Client: The target is prefoldin subunit 4 from Rozella allomycis.

Target sequence: MSDTDTLRILQSDQNSINRYSVINSQVLRLKAQRKALKQRLVDLEDAISELELMDGQCNLKVGDAFILDDAEKIVERLNKEKEQIEAELEEKNHDFEEGSTEMAKLKKILYAKFGNQIQLERGDEDDEDS

Starting minibinder: MEEEDEVEFPKKGLPFWNALNKINKAFYEIAIELDKEDAEEIYEFIEEFQKEMIEFIQKSPNLPKKEFAKILNEYFKEFIEKILKI

This is the structural model for those sequences.
Amino acid sequence: MSDTDTLRILQSDQNSINRYSVINSQVLRLKAQRKALKQRLVDLEDAISELELMDGQCNLKVGDAFILDDAEKIVERLNKEKEQIEAELEEKNHDFEEGSTEMAKLKKILYAKFGNQIQLERGDEDDEDS
Amino acid sequence: MEEEDEVEFPKKGLPFWNALNKINKAFYEIAIELDKEDAEEIYEFIEEFQKEMIEFIQKSPNLPKKEFAKILNEYFKEFIEKILKI
């Protein structure tokens, strides 16, 4: 009789919920960071392509600086930045896959035990887990 | 099998347990923006409060919503104070 009015919660269950929440937050941040890096790459590729069509010097504003360099030097700078962003994006992709895999594992374990008695944030997982 | 911290939790307390988990998720969203050392300090604070709150709900399954809100208000104040010290 009273057993139907209670459930059993282990410390490891609470640890799994907490870990799920932390990783979920990290994955959301990684998604936003990946999106920003991808957009930056598109912008860099567009700028490089436009400059490679030009002969001679051009005026280029980068942030708060006005740079008067020939197009070849500017393209070299943009390619270096592109390489740095590509390396950062690869790292973020790895971290995203690792986090998404762990979230799926934790979600499966927690729902197997608690079913609908637990509420893991749904909006955090509307996107693909891969 | 060393899970000696098993708690027989009243089902009437599920709304409070789920509410606490959602609040802590929001706190984790703030904490992950901190340096690793600072974030881990916040994780420990969250975990310590969770243990105390689970035990409190177990002892007081018919906790009035007003009393729960007072407890959460103190929790929010402590969280904010820890964030501001960083």
């Amino acid at each position: 009789m009273s057993d139907t009015d209670t459930l059993r919660i282990l410390q490891s269950d609470q640890n799994s919920i907490n870990r799920y929440s932390v990783i979920n937050s990290q994955v959301l941040r990684l998604k936003a960071q990946r999106k920003a890096l991808k957009q930056r790459l598109v912008d860099l590729e567009d700028a490089i392509s436009e400059l490679e069509l030009m002969d001679g010097q051009c005026n280029l504003k980068v942030g708060d600086a006005f740079i008067l360099d020939d197009a070849e030097k500017i393209v070299e700078r943009l390619n270096k930045e592109k390489e740095q962003i590509e390396a950062e994006l690869e790292e973020k992709n790895h971290d995203f896959e690792e986090g998404s895999t762990e979230m799926a594992k934790l979600k499966k374990i927690l729902y197997a035990k608690f079913g609908n008695q637990i509420q893991l944030e749904r909006g955090d997982e509307d996107d693909e887990d891969s | 099998m060393e899970e000696e911290d098993e708690v027989e939790f009243p089902k009437k307390g599920l709304p409070f347990w789920n509410a606490l988990n959602k609040i802590n998720k929001a706190f984790y969203e703030i904490a992950i923006e901190l340096d690793k050392e600072d974030a881990e300090e916040i994780y420990e604070f969250i975990e310590e409060f969770q243990k105390e709150m689970i035990e409190f709900i177990q002892k007081s399954p018919n906790l009035p919503k007003k009393e729960f809100a007072k407890i959460l208000n103190e929790y929010f104040k402590e969280f904010i104070e820890k964030i501001l010290k960083i």

Consultant: Every structure and binding outcome here is computed rather than measured.

Client: Binder E6 pairs with target R8, E8 lies near target D3, and Y28 touches target N18, S21 and V22. Briefly: E6D, E8L, Y28L and binding?

Consultant: No real predicted effect, so the start remains the running best. D6 keeps the salt bridge, L8 meets target M1 and R8, and L28 loses target S21. Gains and losses may cancel.

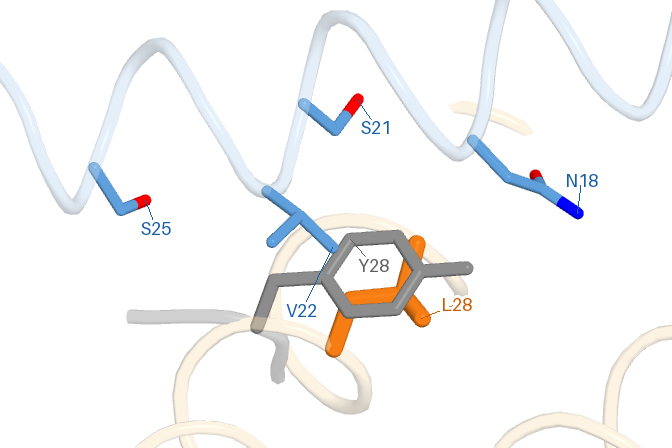
Y28L beside target N18, S21, V22 and S25, with the old side chain gray, the new orange and target residues blue. The close-ups each come from a single predicted structure, whose polar contacts are dashed; the description keeps to bonds found in a majority of the models.

Client: Binder loop residue E4 has no stable contact. Does binding survive E4F intact?

Consultant: Yes, and it is predicted to improve, making this the running best. F4 rests against target L10 and Q11, probably burying surface that charged glutamate could not.

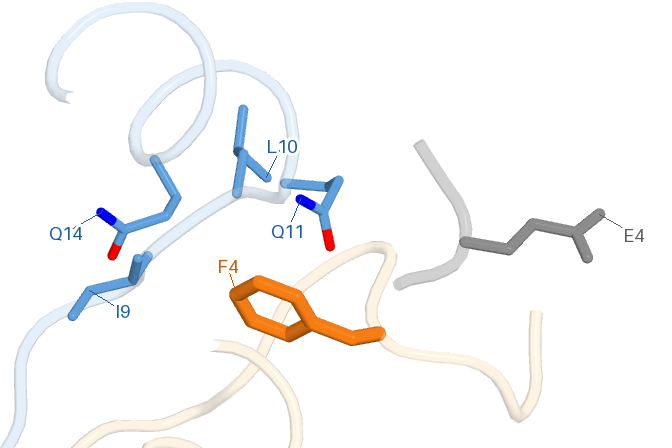
E4F beside target I9, L10, Q11 and Q14, with the old binder overlaid on the new pose.

Client: Binder W17 touches target I9, I17 and F114; K25 and I32 contact the target helix around S25; Q50 hydrogen-bonds to target N18. Can I order W17F, K25H, I32E and Q50Y without losing binding?

Consultant: No, predicted binding drops sharply. The variant has no reliable placement, so no single substitution can be blamed.

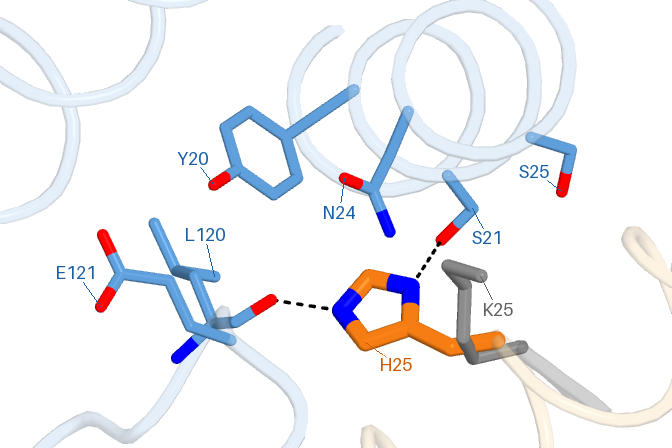
K25H beside target Y20, S21, N24, S25, L120 and E121.

Client: Binder F9 touches target L7 and I9, E33 pairs with target R29, and E47 grazes target N18. Which binds more tightly, the F9L, E33F, E47H variant or the running best?

Consultant: The running best, by prediction. L9 keeps its backbone bond to target L7 but loses the packing there, while F33 touches target R29 without a salt bridge. Losing that charge pair may contribute.

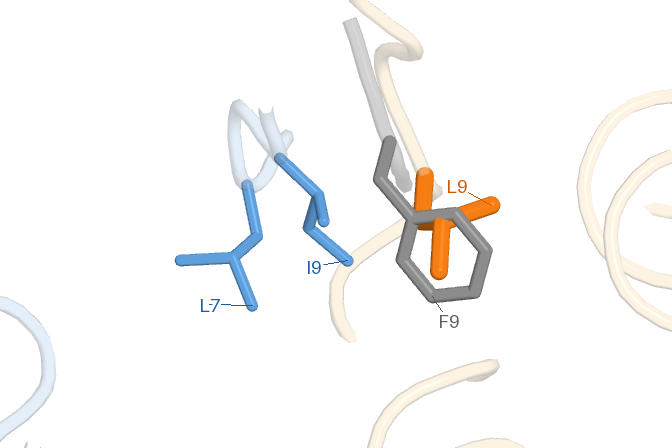
F9L beside target L7 and I9.

Client: Binder E6 pairs with target R8, while K22 and K25 hydrogen-bond to target Q119 and S25. True or false: E6D, K22M and K25R together weaken binding.

Consultant: False; modelled binding is roughly equal, and the running best stays. D6 retains the salt bridge, M22 meets target R122, and R25 bonds to the target L120 backbone, perhaps replacing what the lysines supplied.

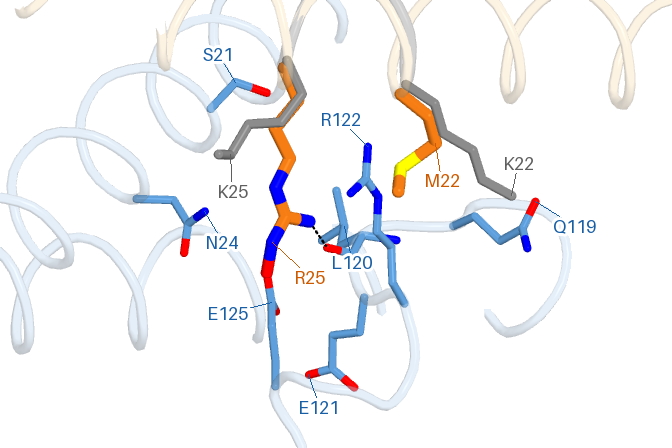
K25R and K22M near target S21, Q119, L120 and R122.

Client: Binder N18 hydrogen-bonds to the backbone of target Q117 and Q119. Is N18Q an upgrade?

Consultant: No, a large predicted downgrade. Q18 holds target Q117 but loses Q119. The extra methylene probably pushes the amide out of position for bridging this loop.

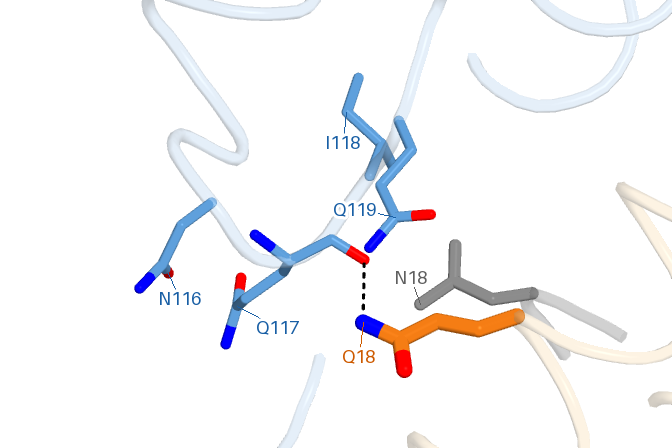
N18Q beside target N116, Q117, I118 and Q119.

Client: Binder F9 lies against L7 and I9 of the target strand. Briefly: F9W and binding?

Consultant: It greatly impairs predicted binding. W9 keeps the backbone bond and touches target I9, but no longer nestles against L7. The indole may be too bulky here.

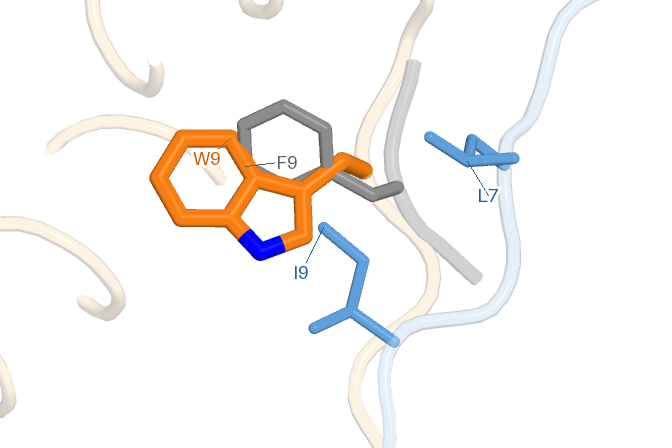
F9W beside target L7 and I9.

Client: Binder D5 shares a backbone hydrogen bond with target Q11. Does binding survive D5S intact?

Consultant: No, it is predicted to weaken. That bond persists, but binder F4 loses target Q11 and binder K22 loses target Q119. Aspartate may help position the binder loop.

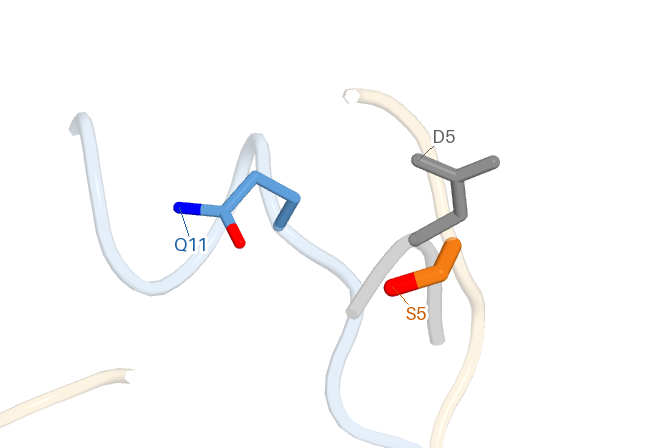
D5S beside target Q11.

Client: Binder F9 and L14 touch target L7, K25 contacts target S21, N24, S25 and E121, and E29 grazes target S25. Can I order F9L, L14A, K25S and E29N without losing binding?

Consultant: Yes, binding is expected to improve, and all four carry forward. Binder S25 hydrogen-bonds to target E121, and N29 makes a backbone hydrogen bond with target S25. L9 and A14 lose some packing, while binder F4 gains target I9 and Q14. Smaller side chains may let the partners settle closer, though no substitution is isolated.

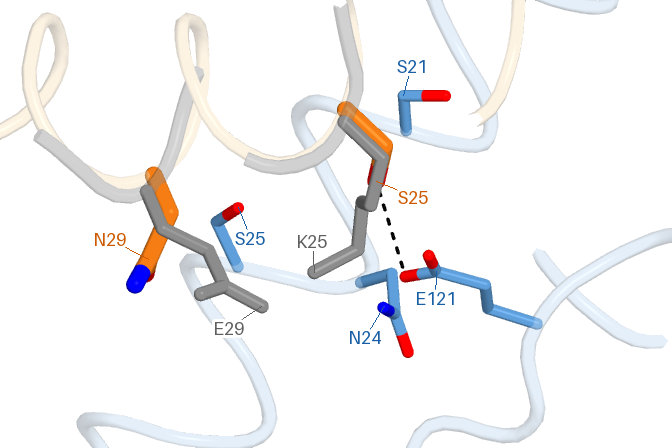
K25S and E29N beside target S21, N24, S25 and E121.

Client: Binder D5 bonds to target Q11, Q50 bonds to target N18, and Q50 and I54 touch target Q14. Which binds more tightly, the D5E, Q50L, I54V variant or the running best?

Consultant: The running best, by a wide predicted margin. The variant's placement is too uncertain to read contacts. Leucine cannot supply glutamine's hydrogen bond, which is one possible cause.

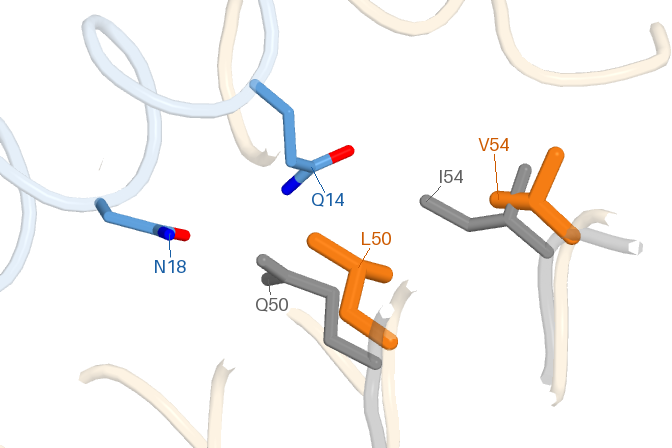
Q50L and I54V beside target Q14 and N18, with the variant overlaid on the earlier pose.

Client: Binder E8 pairs with target R8, L9 touches target I9, K11 lies along target D5 to L7, and I32 touches target S25 and Q26. True or false: E8R, L9V, K11E and I32D together weaken binding.

Consultant: True, the modelled variant binds less tightly. Binder R8 gains target D3 but faces target R8, and E11 sits near target D5, so repulsion is plausible. V9 keeps its contacts, while D32 takes over binder E33's salt bridge to target R29.

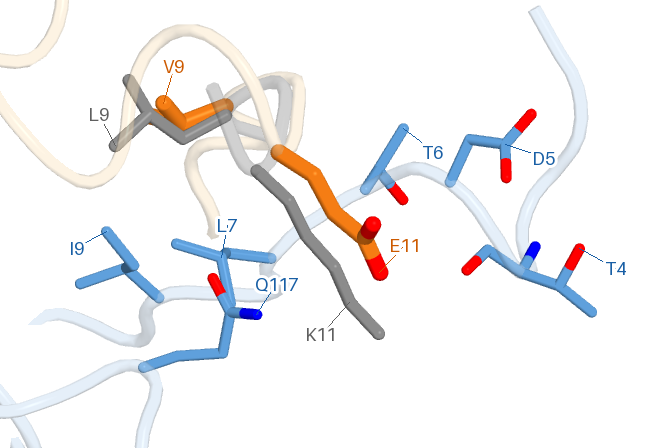
K11E and L9V near target D5, T6, L7 and I9.

Client: Binder I32 rests against target S25 and Q26. Is I32V an upgrade?

Consultant: No, a predicted sidegrade, so it is not kept. Valine reaches both residues, suggesting the extra carbon is dispensable.

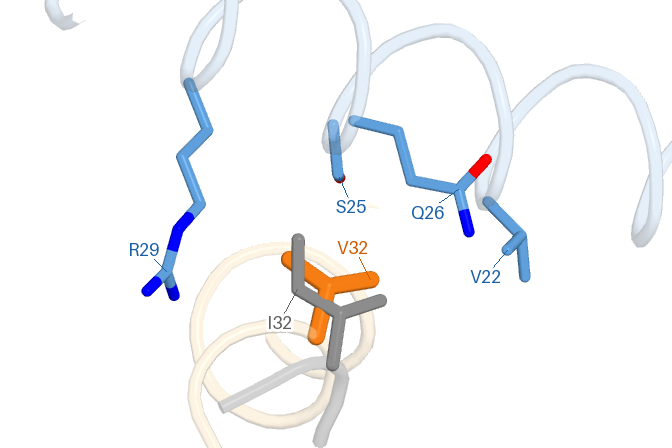
I32V beside target V22, S25, Q26 and R29.

Client: Q50, on the binder's second helix, touches target Q14 and hydrogen-bonds to target N18. Briefly: Q50N and binding?

Consultant: It severely impairs predicted binding. N50 only grazes both, and binder F4 loses contacts too. The amide chemistry is unchanged, so reach seems to matter.

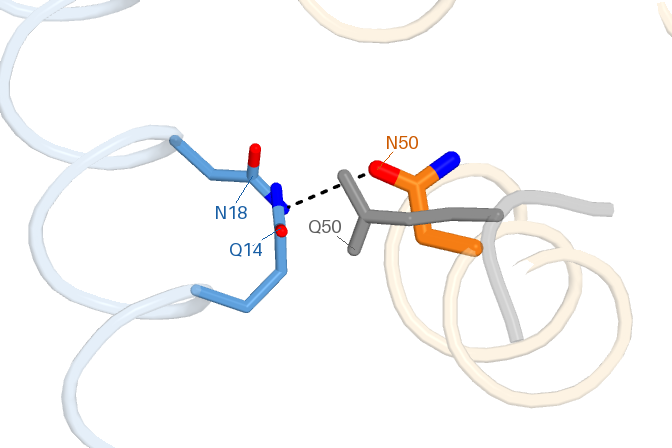
Q50N beside target Q14 and N18.

Client: Binder E8 pairs with target R8, L9 bonds to the target L7 backbone, and P10 brushes target D5 and T6. Does binding survive E8R, L9T and P10A intact?

Consultant: No, it weakens greatly in the prediction. Binder R8 has no stable partner, and T9 and A10 lie by target Q117, with T9 making a backbone hydrogen bond there. The strand pairing appears disrupted.

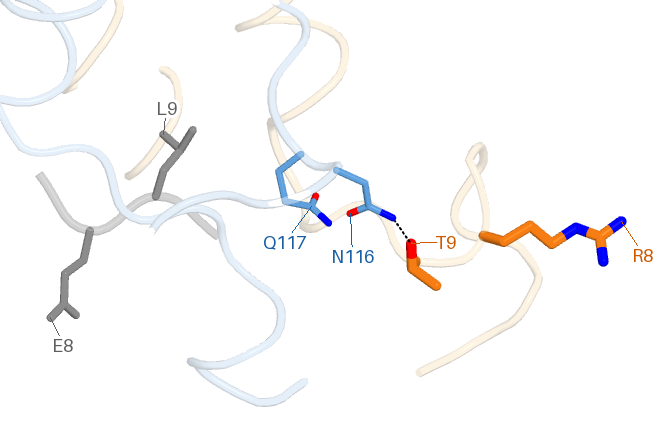
L9T and E8R with target N116 and Q117, the old binder overlaid on the new pose.

Client: Binder D5 bonds to target Q11, E47 grazes target N18, Q50 bonds to it, and I54 touches target Q14. Can I order D5N, E47W, Q50Y and I54N without losing binding?

Consultant: No, binding is expected to drop. N5 keeps the backbone bond and both aromatics reach target Q14, but N54 loses contact and position 50 loses its hydrogen bond. The new packing apparently fails to compensate.

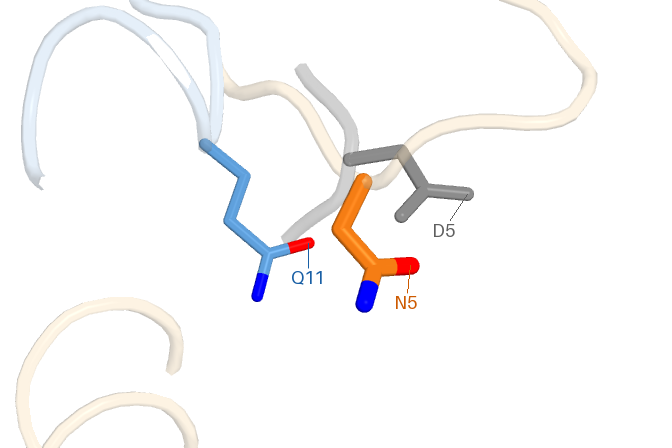
D5N beside target Q11.

Client: Binder V7 bonds to the target I9 backbone, I32 touches target S25 and Q26, and E41 has no lasting contact. Which binds more tightly, the V7I, I32V, E41K variant or the running best?

Consultant: The variant, by prediction, and it becomes the running best. I7 keeps the backbone bond, V32 adds target R29, and K41 still has no partner. Since I32V alone is neutral, the other substitutions or the combination probably matter, though the contacts do not show how.

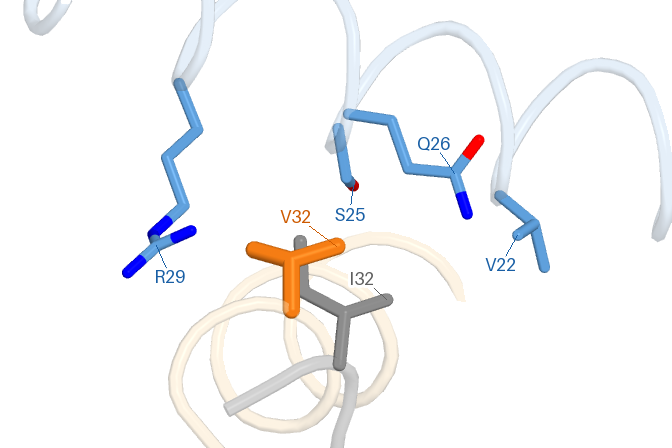
I32V beside target V22, S25, Q26 and R29.

Client: Binder M1 and E2 lack stable contacts, and Y43 grazes target V22. True or false: M1S, E2K and Y43F together weaken binding.

Consultant: True, predicted binding is far weaker. The contacts are essentially unchanged and do not explain it.

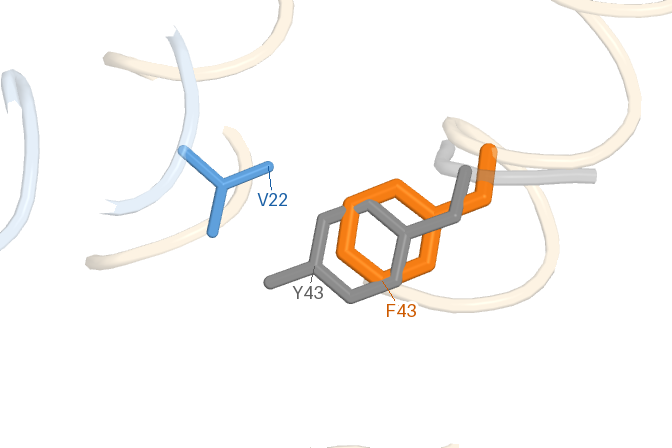
Y43F beside target V22.

Client: Binder E2 sits in a loop with no regular partner. Is E2K alone an upgrade?

Consultant: No, a predicted sidegrade, and it is not kept. K2 merely brushes target Q11. This points to M1S, Y43F or the combination for the previous loss.

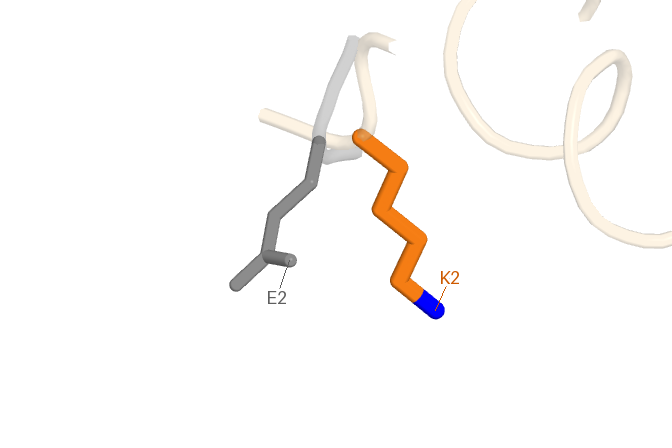
E2K, with no target residue close enough to draw.

Client: Which design is best overall?

Consultant: The one carrying E4F, V7I, F9L, L14A, K25S, E29N, I32V and E41K. It is predicted to bind far better than the start, with a confidently modelled interface.

Its sequence: MEEFDEIELPKKGAPFWNALNKINSAFYNIAVELDKEDAEKIYEFIEEFQKEMIEFIQKSPNLPKKEFAKILNEYFKEFIEKILKI

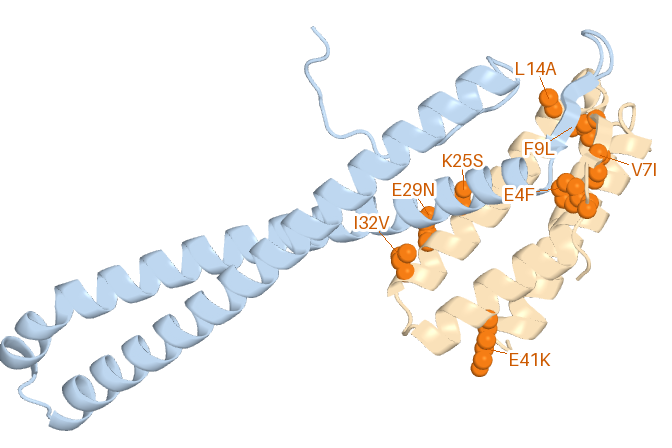
The final complex, with the target pale blue, the binder pale orange and side chains that differ from the start as orange spheres.

Client: What does this target want from a binder?

Consultant: The predictions favor a binder strand paired with target L7 to I9, preceded by aromatic F4 and by D5, with acidic residues at 6 and 8 facing target R8. Amide length appears critical: asparagine at binder 18 for the target loop backbone, and glutamine at 50 to reach target N18.

Along the binder's first helix, the best model sets W17 against target I9, I17 and F114, small polar residues at 25 and 29, valine at 32 and E33 opposite target R29, though their individual benefits are unproven. The predictions argue against tryptophan at 9 and serine at 5 and, less certainly, against like charges facing target D5 or R8 and changing binder M1 and Y43 together.